# Mutating a nanobody against cytidine deaminase

Target, cytidine deaminase: MKTAEMLRIAREVSENAYSPYSKVRVAAVLYGEDGVYTGVNVENASFGLTVCAERIAVFKAISEGKRKFAKMLIYSPNLLPYPCGACRQVLAEFFSEDFEIIVTNGIEEEKFTLGELLPFNFKL

Starting nanobody, numbered sequentially along the chain: DVQLVESGGGLVQPGGSLRLSCAASGRTSDIYIMGWFRQAPGKAREFVVAITYDGYTLDAVSLEGRFTISRDNAKNTVYLQINSLRPEDTAVYYCASTDSLSISAFPDPRNIDYWGQGTLVTVSS

This is the structural model for those sequences.
Amino acid sequence: MKTAEMLRIAREVSENAYSPYSKVRVAAVLYGEDGVYTGVNVENASFGLTVCAERIAVFKAISEGKRKFAKMLIYSPNLLPYPCGACRQVLAEFFSEDFEIIVTNGIEEEKFTLGELLPFNFKL
Amino acid sequence: DVQLVESGGGLVQPGGSLRLSCAASGRTSDIYIMGWFRQAPGKAREFVVAITYDGYTLDAVSLEGRFTISRDNAKNTVYLQINSLRPEDTAVYYCASTDSLSISAFPDPRNIDYWGQGTLVTVSS
């Protein structure tokens, strides 16, 4: 799947974001051998309970027993949605340092590896 | 593969207008950004305008807004409306597309992944 198609999917699902507090809609598209999974940010009035788009996509895939993914596209029409540190750590639990992360607002894109975004990630 | 085919070029009087078309075929799901370059005789290929799938546009400042791009996603076609044509607008006009999602990368021809064959626009002097 090419990044243009991943972006089209992300644009559609971003309409479902629940973001009454920040007004920022974010969508994530997780892609690989095990298929395509999407997530959107779901905010909570207790901000510590907010779940980011990236984590929702990953948790859906994991709860279905899926593991083999190579990349994630993260989209917001409002800003360039760099993943937060917590989301980077969640990705690092399941994916290698060469896992590709694409961040876009539909006008510009930036590409990273997970290793670039979270060097020396915490491990047990 | 993506194929880009331009049409609509021709001979035009100064001050006139022309509308160019570029139809994309093949793996059109791979196309997010399309646009136009032009090449005058003896000169380097230069950026004219670009448009994203969502309709965000970038145009060359030196062209003073005389060049308007639009897009029909259902037909995988972009259009270039050229108004107030001048003799210096005489060039071969090329449709282009990039795999990048960054419209700011488009003006550099080294970032272009697919080129059309070009259509000649001649403005009489």

Nothing here was measured in a lab: every structure is a computer prediction, and every effect is judged from the modelled interface.

## CDR1 and the target's N-terminal end

Q: Is binding gained or reduced with Asp30→Tyr in the binder?

A: Gained, in the prediction. Asp30 rests against the target's Lys2, whereas Tyr30 covers both Lys2 and Glu5. Nearby, the binder's Ser29 now packs against Glu5 and hydrogen-bonds to it, and Thr28 gains a backbone hydrogen bond with the target's Arg8. A broad, neutral ring plausibly suits this patch because it can lie along long side chains of either charge. This mutant becomes the best design so far.

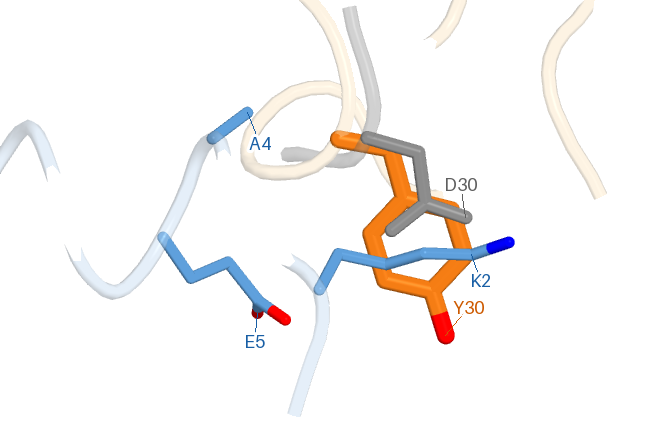
Asp30→Tyr beside Lys2, Ala4 and Glu5, with the old side chain in gray, the new one in orange and the target's residues in blue. Only one of the repeated predictions is pictured each time, with dashes for its possible hydrogen bonds; some don't hold up in repeat predictions, and the text doesn't count them.

Q: Would Ser29→Asp with Tyr30→Asp disrupt binding to the target?

A: Yes, predicted binding is badly disrupted. Ser29's hydrogen bond to the target's Glu5 gives way to a negative charge beside that glutamate, although the backbone at 29 bonds to Arg8. Asp30 reaches only Lys2. The binder also loses Thr28's bond to Arg8 and Asp99's salt bridge to Lys2. Repulsion and the missing ring may both contribute. Neither mutation is kept.

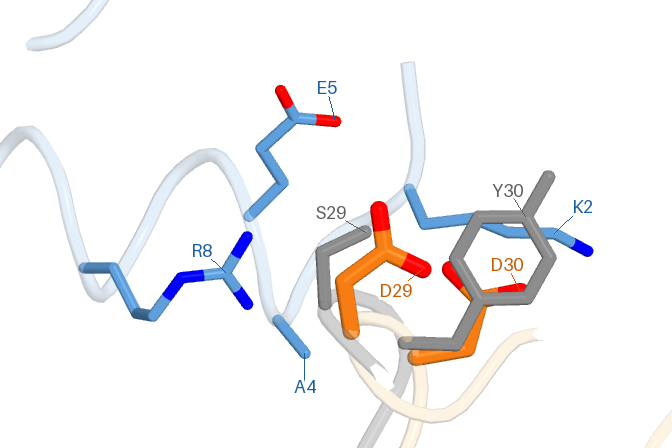
Ser29→Asp and Tyr30→Asp with the target's Lys2, Ala4, Glu5 and Arg8.

Q: Suppose we introduce Tyr30→Arg and Ile31→Phe. What happens to binding?

A: Predicted binding falls sharply, and the binder can no longer be placed with confidence. Arginine replaces the ring with a positive charge near the target's Lys2 and Arg8. Ile31 bonded to Arg8 through its backbone, which a bulkier side chain might displace. Either could be responsible, and the Tyr30 design stands.

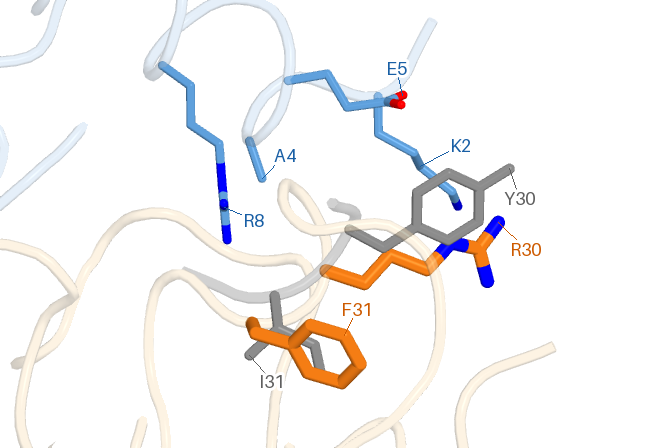
Tyr30→Arg and Ile31→Phe, laid onto the earlier design's pose, near the target's Lys2, Ala4, Glu5 and Arg8.

## CDR2 and CDR3

Q: Is binding gained or reduced with Asp54→Tyr and Leu101→Asn?

A: Greatly reduced, according to the model, which finds no reliable pose. Asp54 formed a salt bridge with the target's Arg11, something tyrosine cannot do. Leu101 nestled among the target's Thr3, Ala4, Leu7, Thr104 and Glu109, where a polar amide would probably replace a hydrocarbon poorly. The two effects cannot be separated, and both mutations are dropped.

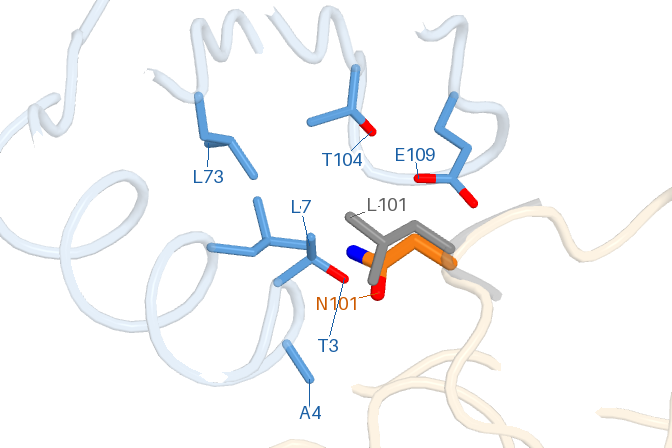
Leu101→Asn, laid onto the earlier design's pose, among the target's Thr3, Ala4, Leu7, Leu73, Thr104 and Glu109.

## CDR1 positions 29 and 32

Q: Would Ser29→Ile with Tyr32→Ala disrupt binding?

A: No, predicted binding looks about the same. Ile29 gives up serine's hold on the target's Glu5. Tyr32 lay against the target's Leu7 and Gly106 and hydrogen-bonded to the Gly106 backbone, while Ala32 only grazes Leu7.

The binder rearranges, however. Tyr30 moves from Lys2 and Glu5 onto Ala4 and Arg8, Thr28 lets go of Arg8, and Tyr114 gains a hydrogen bond to Lys2. The new contacts may offset the losses. The best design so far is unchanged.

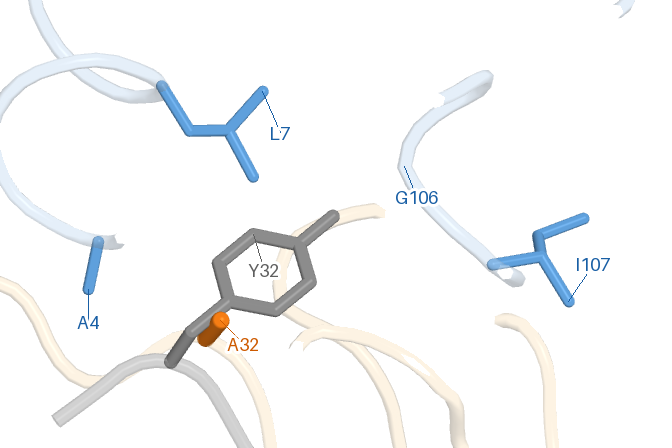
Tyr32→Ala near the target's Ala4, Leu7, Gly106 and Ile107.

Q: Now we introduce only Ser29→Ala. What happens to binding?

A: It is predicted to decrease steeply. Without the hydroxyl there is no hydrogen bond to the target's Glu5, and alanine merely brushes Glu5 and Arg8. The previous mutant also lost this bond, so it seems to matter when no new contacts compensate. Ser29 stays for this round.

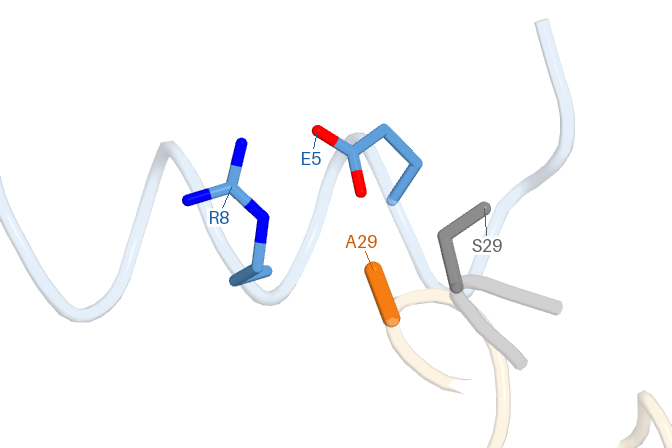
Ser29→Ala beside the target's Glu5 and Arg8.

Q: Is binding gained or reduced with Ser29→Ala and Tyr32→His together?

A: Gained, the model predicts. Ala29 makes no lasting contact, but His32 does what tyrosine did, packing against the target's Leu7 and Gly106 and bonding to the Gly106 backbone. As in the Ile29/Ala32 mutant, Tyr30 shifts onto Ala4 and Arg8, Thr28 releases Arg8, and Tyr114 bonds to Lys2.

Since Ala29 alone fared poorly, His32 makes the difference in this background. Perhaps its smaller ring permits the rearrangement while preserving the contacts that Ala32 lost. This mutant, with Ala29, Tyr30 and His32, is now the best design so far.

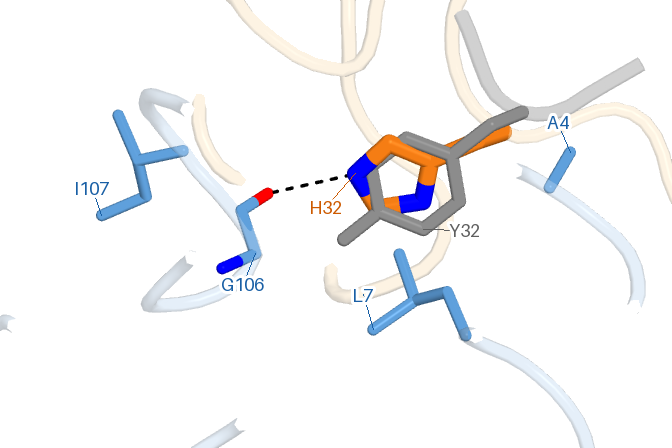
Tyr32→His near the target's Ala4, Leu7, Gly106 and Ile107.

## CDR3 and its neighbors

Q: Would Tyr30→Arg with Leu101→Gly disrupt binding?

A: Yes, severely in the prediction, with no trustworthy pose remaining. Arginine removes the ring from the target's Ala4 and Arg8 and may repel the latter. Glycine leaves nothing to fill Leu101's place between the target's helix and strands, and it makes the loop more flexible. Either mutation could account for the result, and neither is retained.

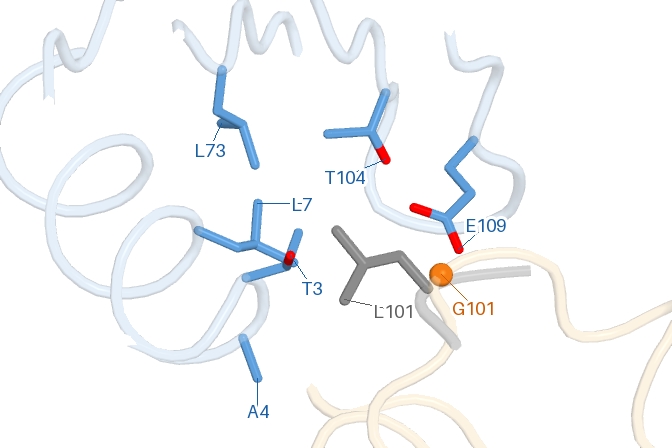
Leu101→Gly, laid onto the earlier design's pose, with the target's Thr3, Ala4, Leu7, Leu73, Thr104 and Glu109.

Q: Suppose we introduce Leu101→Arg. What happens to binding?

A: Expected binding drops a long way, and the pose becomes uncertain. The target's Glu109 might look like a partner for arginine, but Leu101 bonds to it through the backbone while its side chain also packs against Thr3, Ala4, Leu7 and Thr104. This single mutation suggests that the site wants a compact nonpolar group, in keeping with the asparagine and glycine mutants. Leu101 stays.

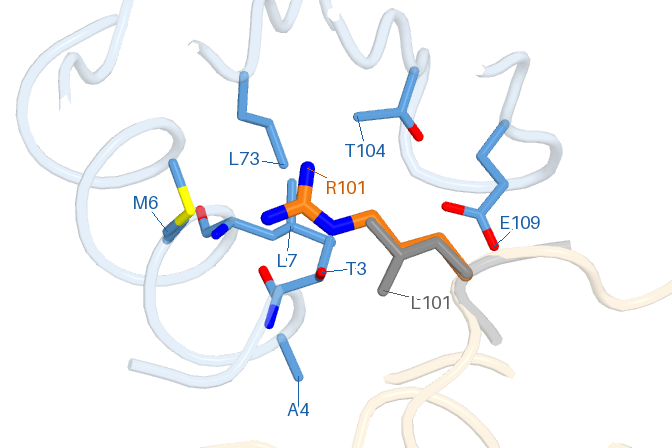
Leu101→Arg, laid onto the earlier design's pose, among the target's Thr3, Ala4, Met6, Leu7, Leu73, Thr104 and Glu109.

Q: Is binding gained or reduced with the binder's Phe106→Gly?

A: Strongly reduced, as modelled. Neither residue touches the target consistently, and the only contact change is that Tyr30 trades the target's Ala4 for Glu5. The contacts hardly explain so large an effect. Phenylalanine may brace CDR3 from within the nanobody, a support glycine would remove. Phe106 is kept.

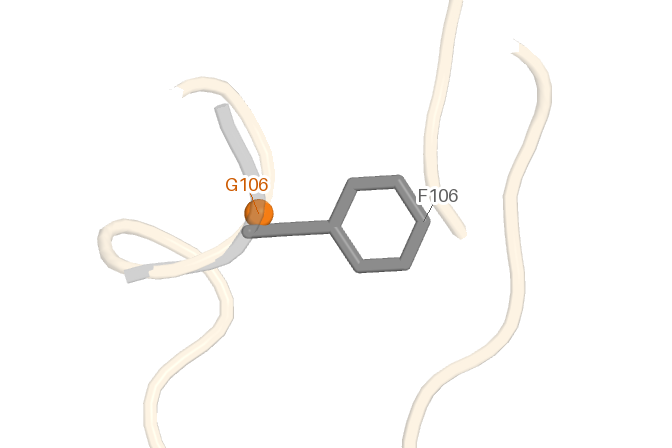
The binder's Phe106→Gly, with no target residue close enough to be drawn.

Q: Would Ser100→Asp disrupt binding?

A: Yes, predicted binding suffers heavily, and no dependable pose emerges. Ser100 hydrogen-bonds to the target's Glu109. Aspartate normally cannot donate such a bond, and it would bring negative charge to a stretch already carrying Glu108 and Glu109. That likely mismatch leaves Ser100 in place.

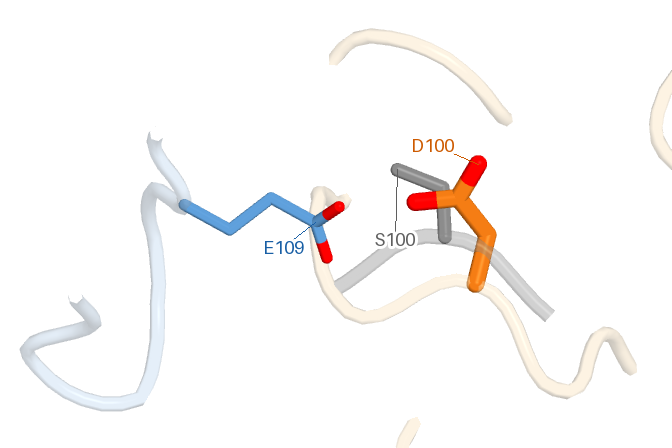
Ser100→Asp beside the target's Glu109.

## Around the target's 106–109 segment

Q: Say we introduce Tyr56→Leu and Tyr114→Leu. What happens to binding?

A: The model predicts a large decrease and cannot settle on a pose. Tyr56 in CDR2 packed against the target's Ile107, and Tyr114 in CDR3 hydrogen-bonded to Lys2. Leucine remains hydrophobic but offers neither a flat face nor a hydroxyl. We cannot tell which loss matters more, and both tyrosines stay.

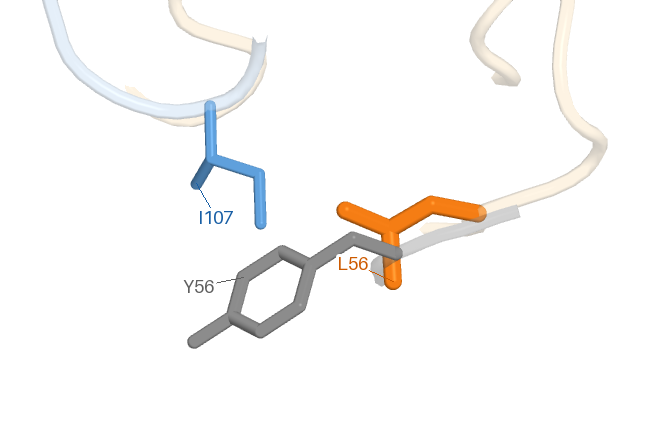
Tyr56→Leu beside the target's Ile107.

Q: Is binding gained or reduced with His32→Ile?

A: Much reduced in the prediction, with the binder's placement left unclear. Isoleucine might seem suited to the target's Leu7, but its side chain cannot replace histidine's hydrogen bond to the Gly106 backbone. Ala32 also lacked that bond and was tolerated alongside Ile29, so isoleucine's branched shape, or having alanine at 29, may matter too. His32 remains.

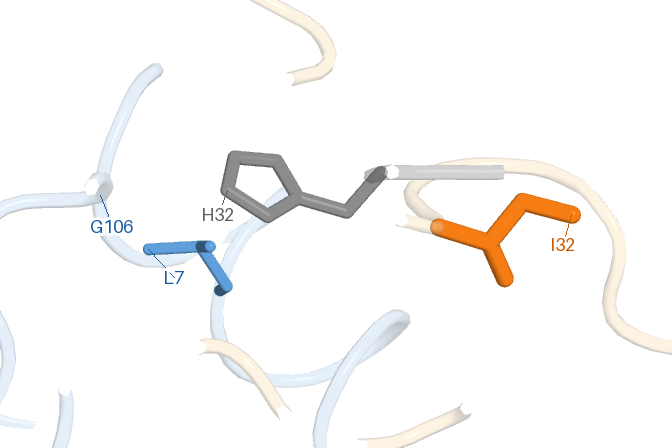
His32→Ile near the target's Leu7 and Gly106.

Q: Would Ser100→Val with Leu101→Asp disrupt binding?

A: Yes, the computed loss is large, and the pose is unreliable. Valine has no hydroxyl for the target's Glu109, while aspartate would put a negative charge into leucine's largely nonpolar site, close to the same glutamate. Both are plausible causes, and both mutations are set aside.

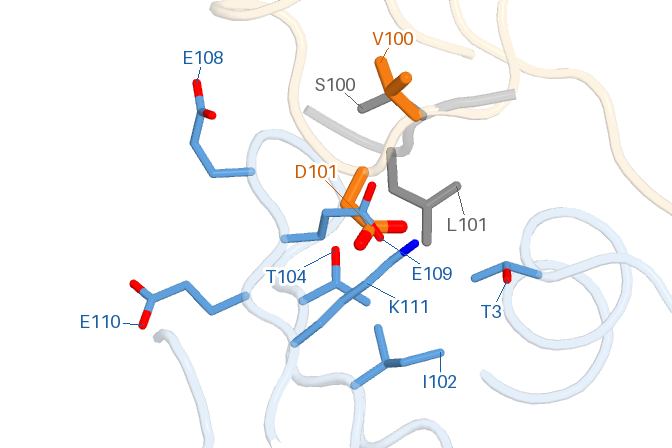
Ser100→Val and Leu101→Asp, laid onto the earlier design's pose, near target residues including Thr3, Thr104, Glu108 and Glu109.

Q: Suppose we introduce Tyr56→Lys. What happens to binding?

A: Predicted binding decreases greatly. Lys56 still lies against the target's Ile107, so the contacts alone do not explain the drop. A flexible, charged chain may cover isoleucine less well than a rigid ring, and a preference for a ring would also fit the Leu56 mutant. Tyr56 is retained.

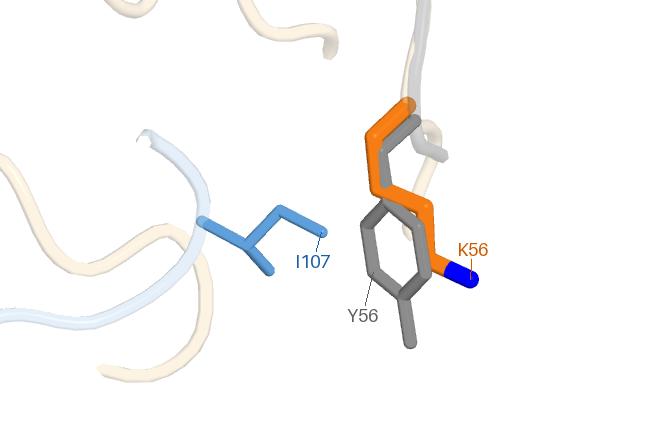
Tyr56→Lys beside the target's Ile107.

## The whole interface

The best design overall carries Ser29→Ala, Asp30→Tyr and Tyr32→His. It is predicted to bind far better than the starting nanobody, though its modelled interface is only moderately confident.

Final sequence: DVQLVESGGGLVQPGGSLRLSCAASGRTAYIHIMGWFRQAPGKAREFVVAITYDGYTLDAVSLEGRFTISRDNAKNTVYLQINSLRPEDTAVYYCASTDSLSISAFPDPRNIDYWGQGTLVTVSS

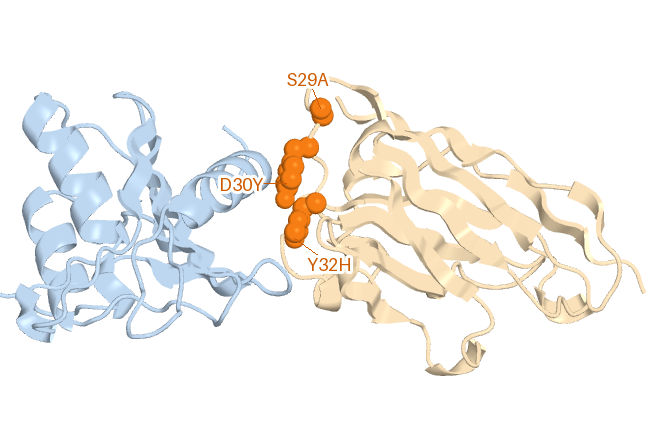
The final complex, with the target in pale blue, the binder in pale orange and the side chains that differ from the start as orange spheres.

In CDR3, the predictions favor nonpolar Leu101 between the target's helix and strands, a small hydrogen-bond donor at 100 for Glu109, and Phe106, which may support the loop. The binder's Ser102, Ile103 and Ser104 hydrogen-bond along the target's Ile107 to Glu109, and Asp99 pairs with Lys2, though none of these binder positions was mutated.

In CDR1, they favor tyrosine at 30 over the target's Ala4 and Arg8, and histidine at 32, a small ring that covers Leu7 and bonds to the Gly106 backbone. Alanine at 29 is favored only together with His32. In CDR2, they favor tyrosine at 56 against Ile107. Asp54's salt bridge to Arg11 and Tyr114's bond to Lys2 also look worth preserving, although each was changed only in a double mutant.

The predictions argue against acidic side chains facing the target's Glu5 or Glu109, arginine at binder position 30, and polar, charged or absent side chains at 101. They also disfavor isoleucine at 32, lysine at 56 and glycine at 106.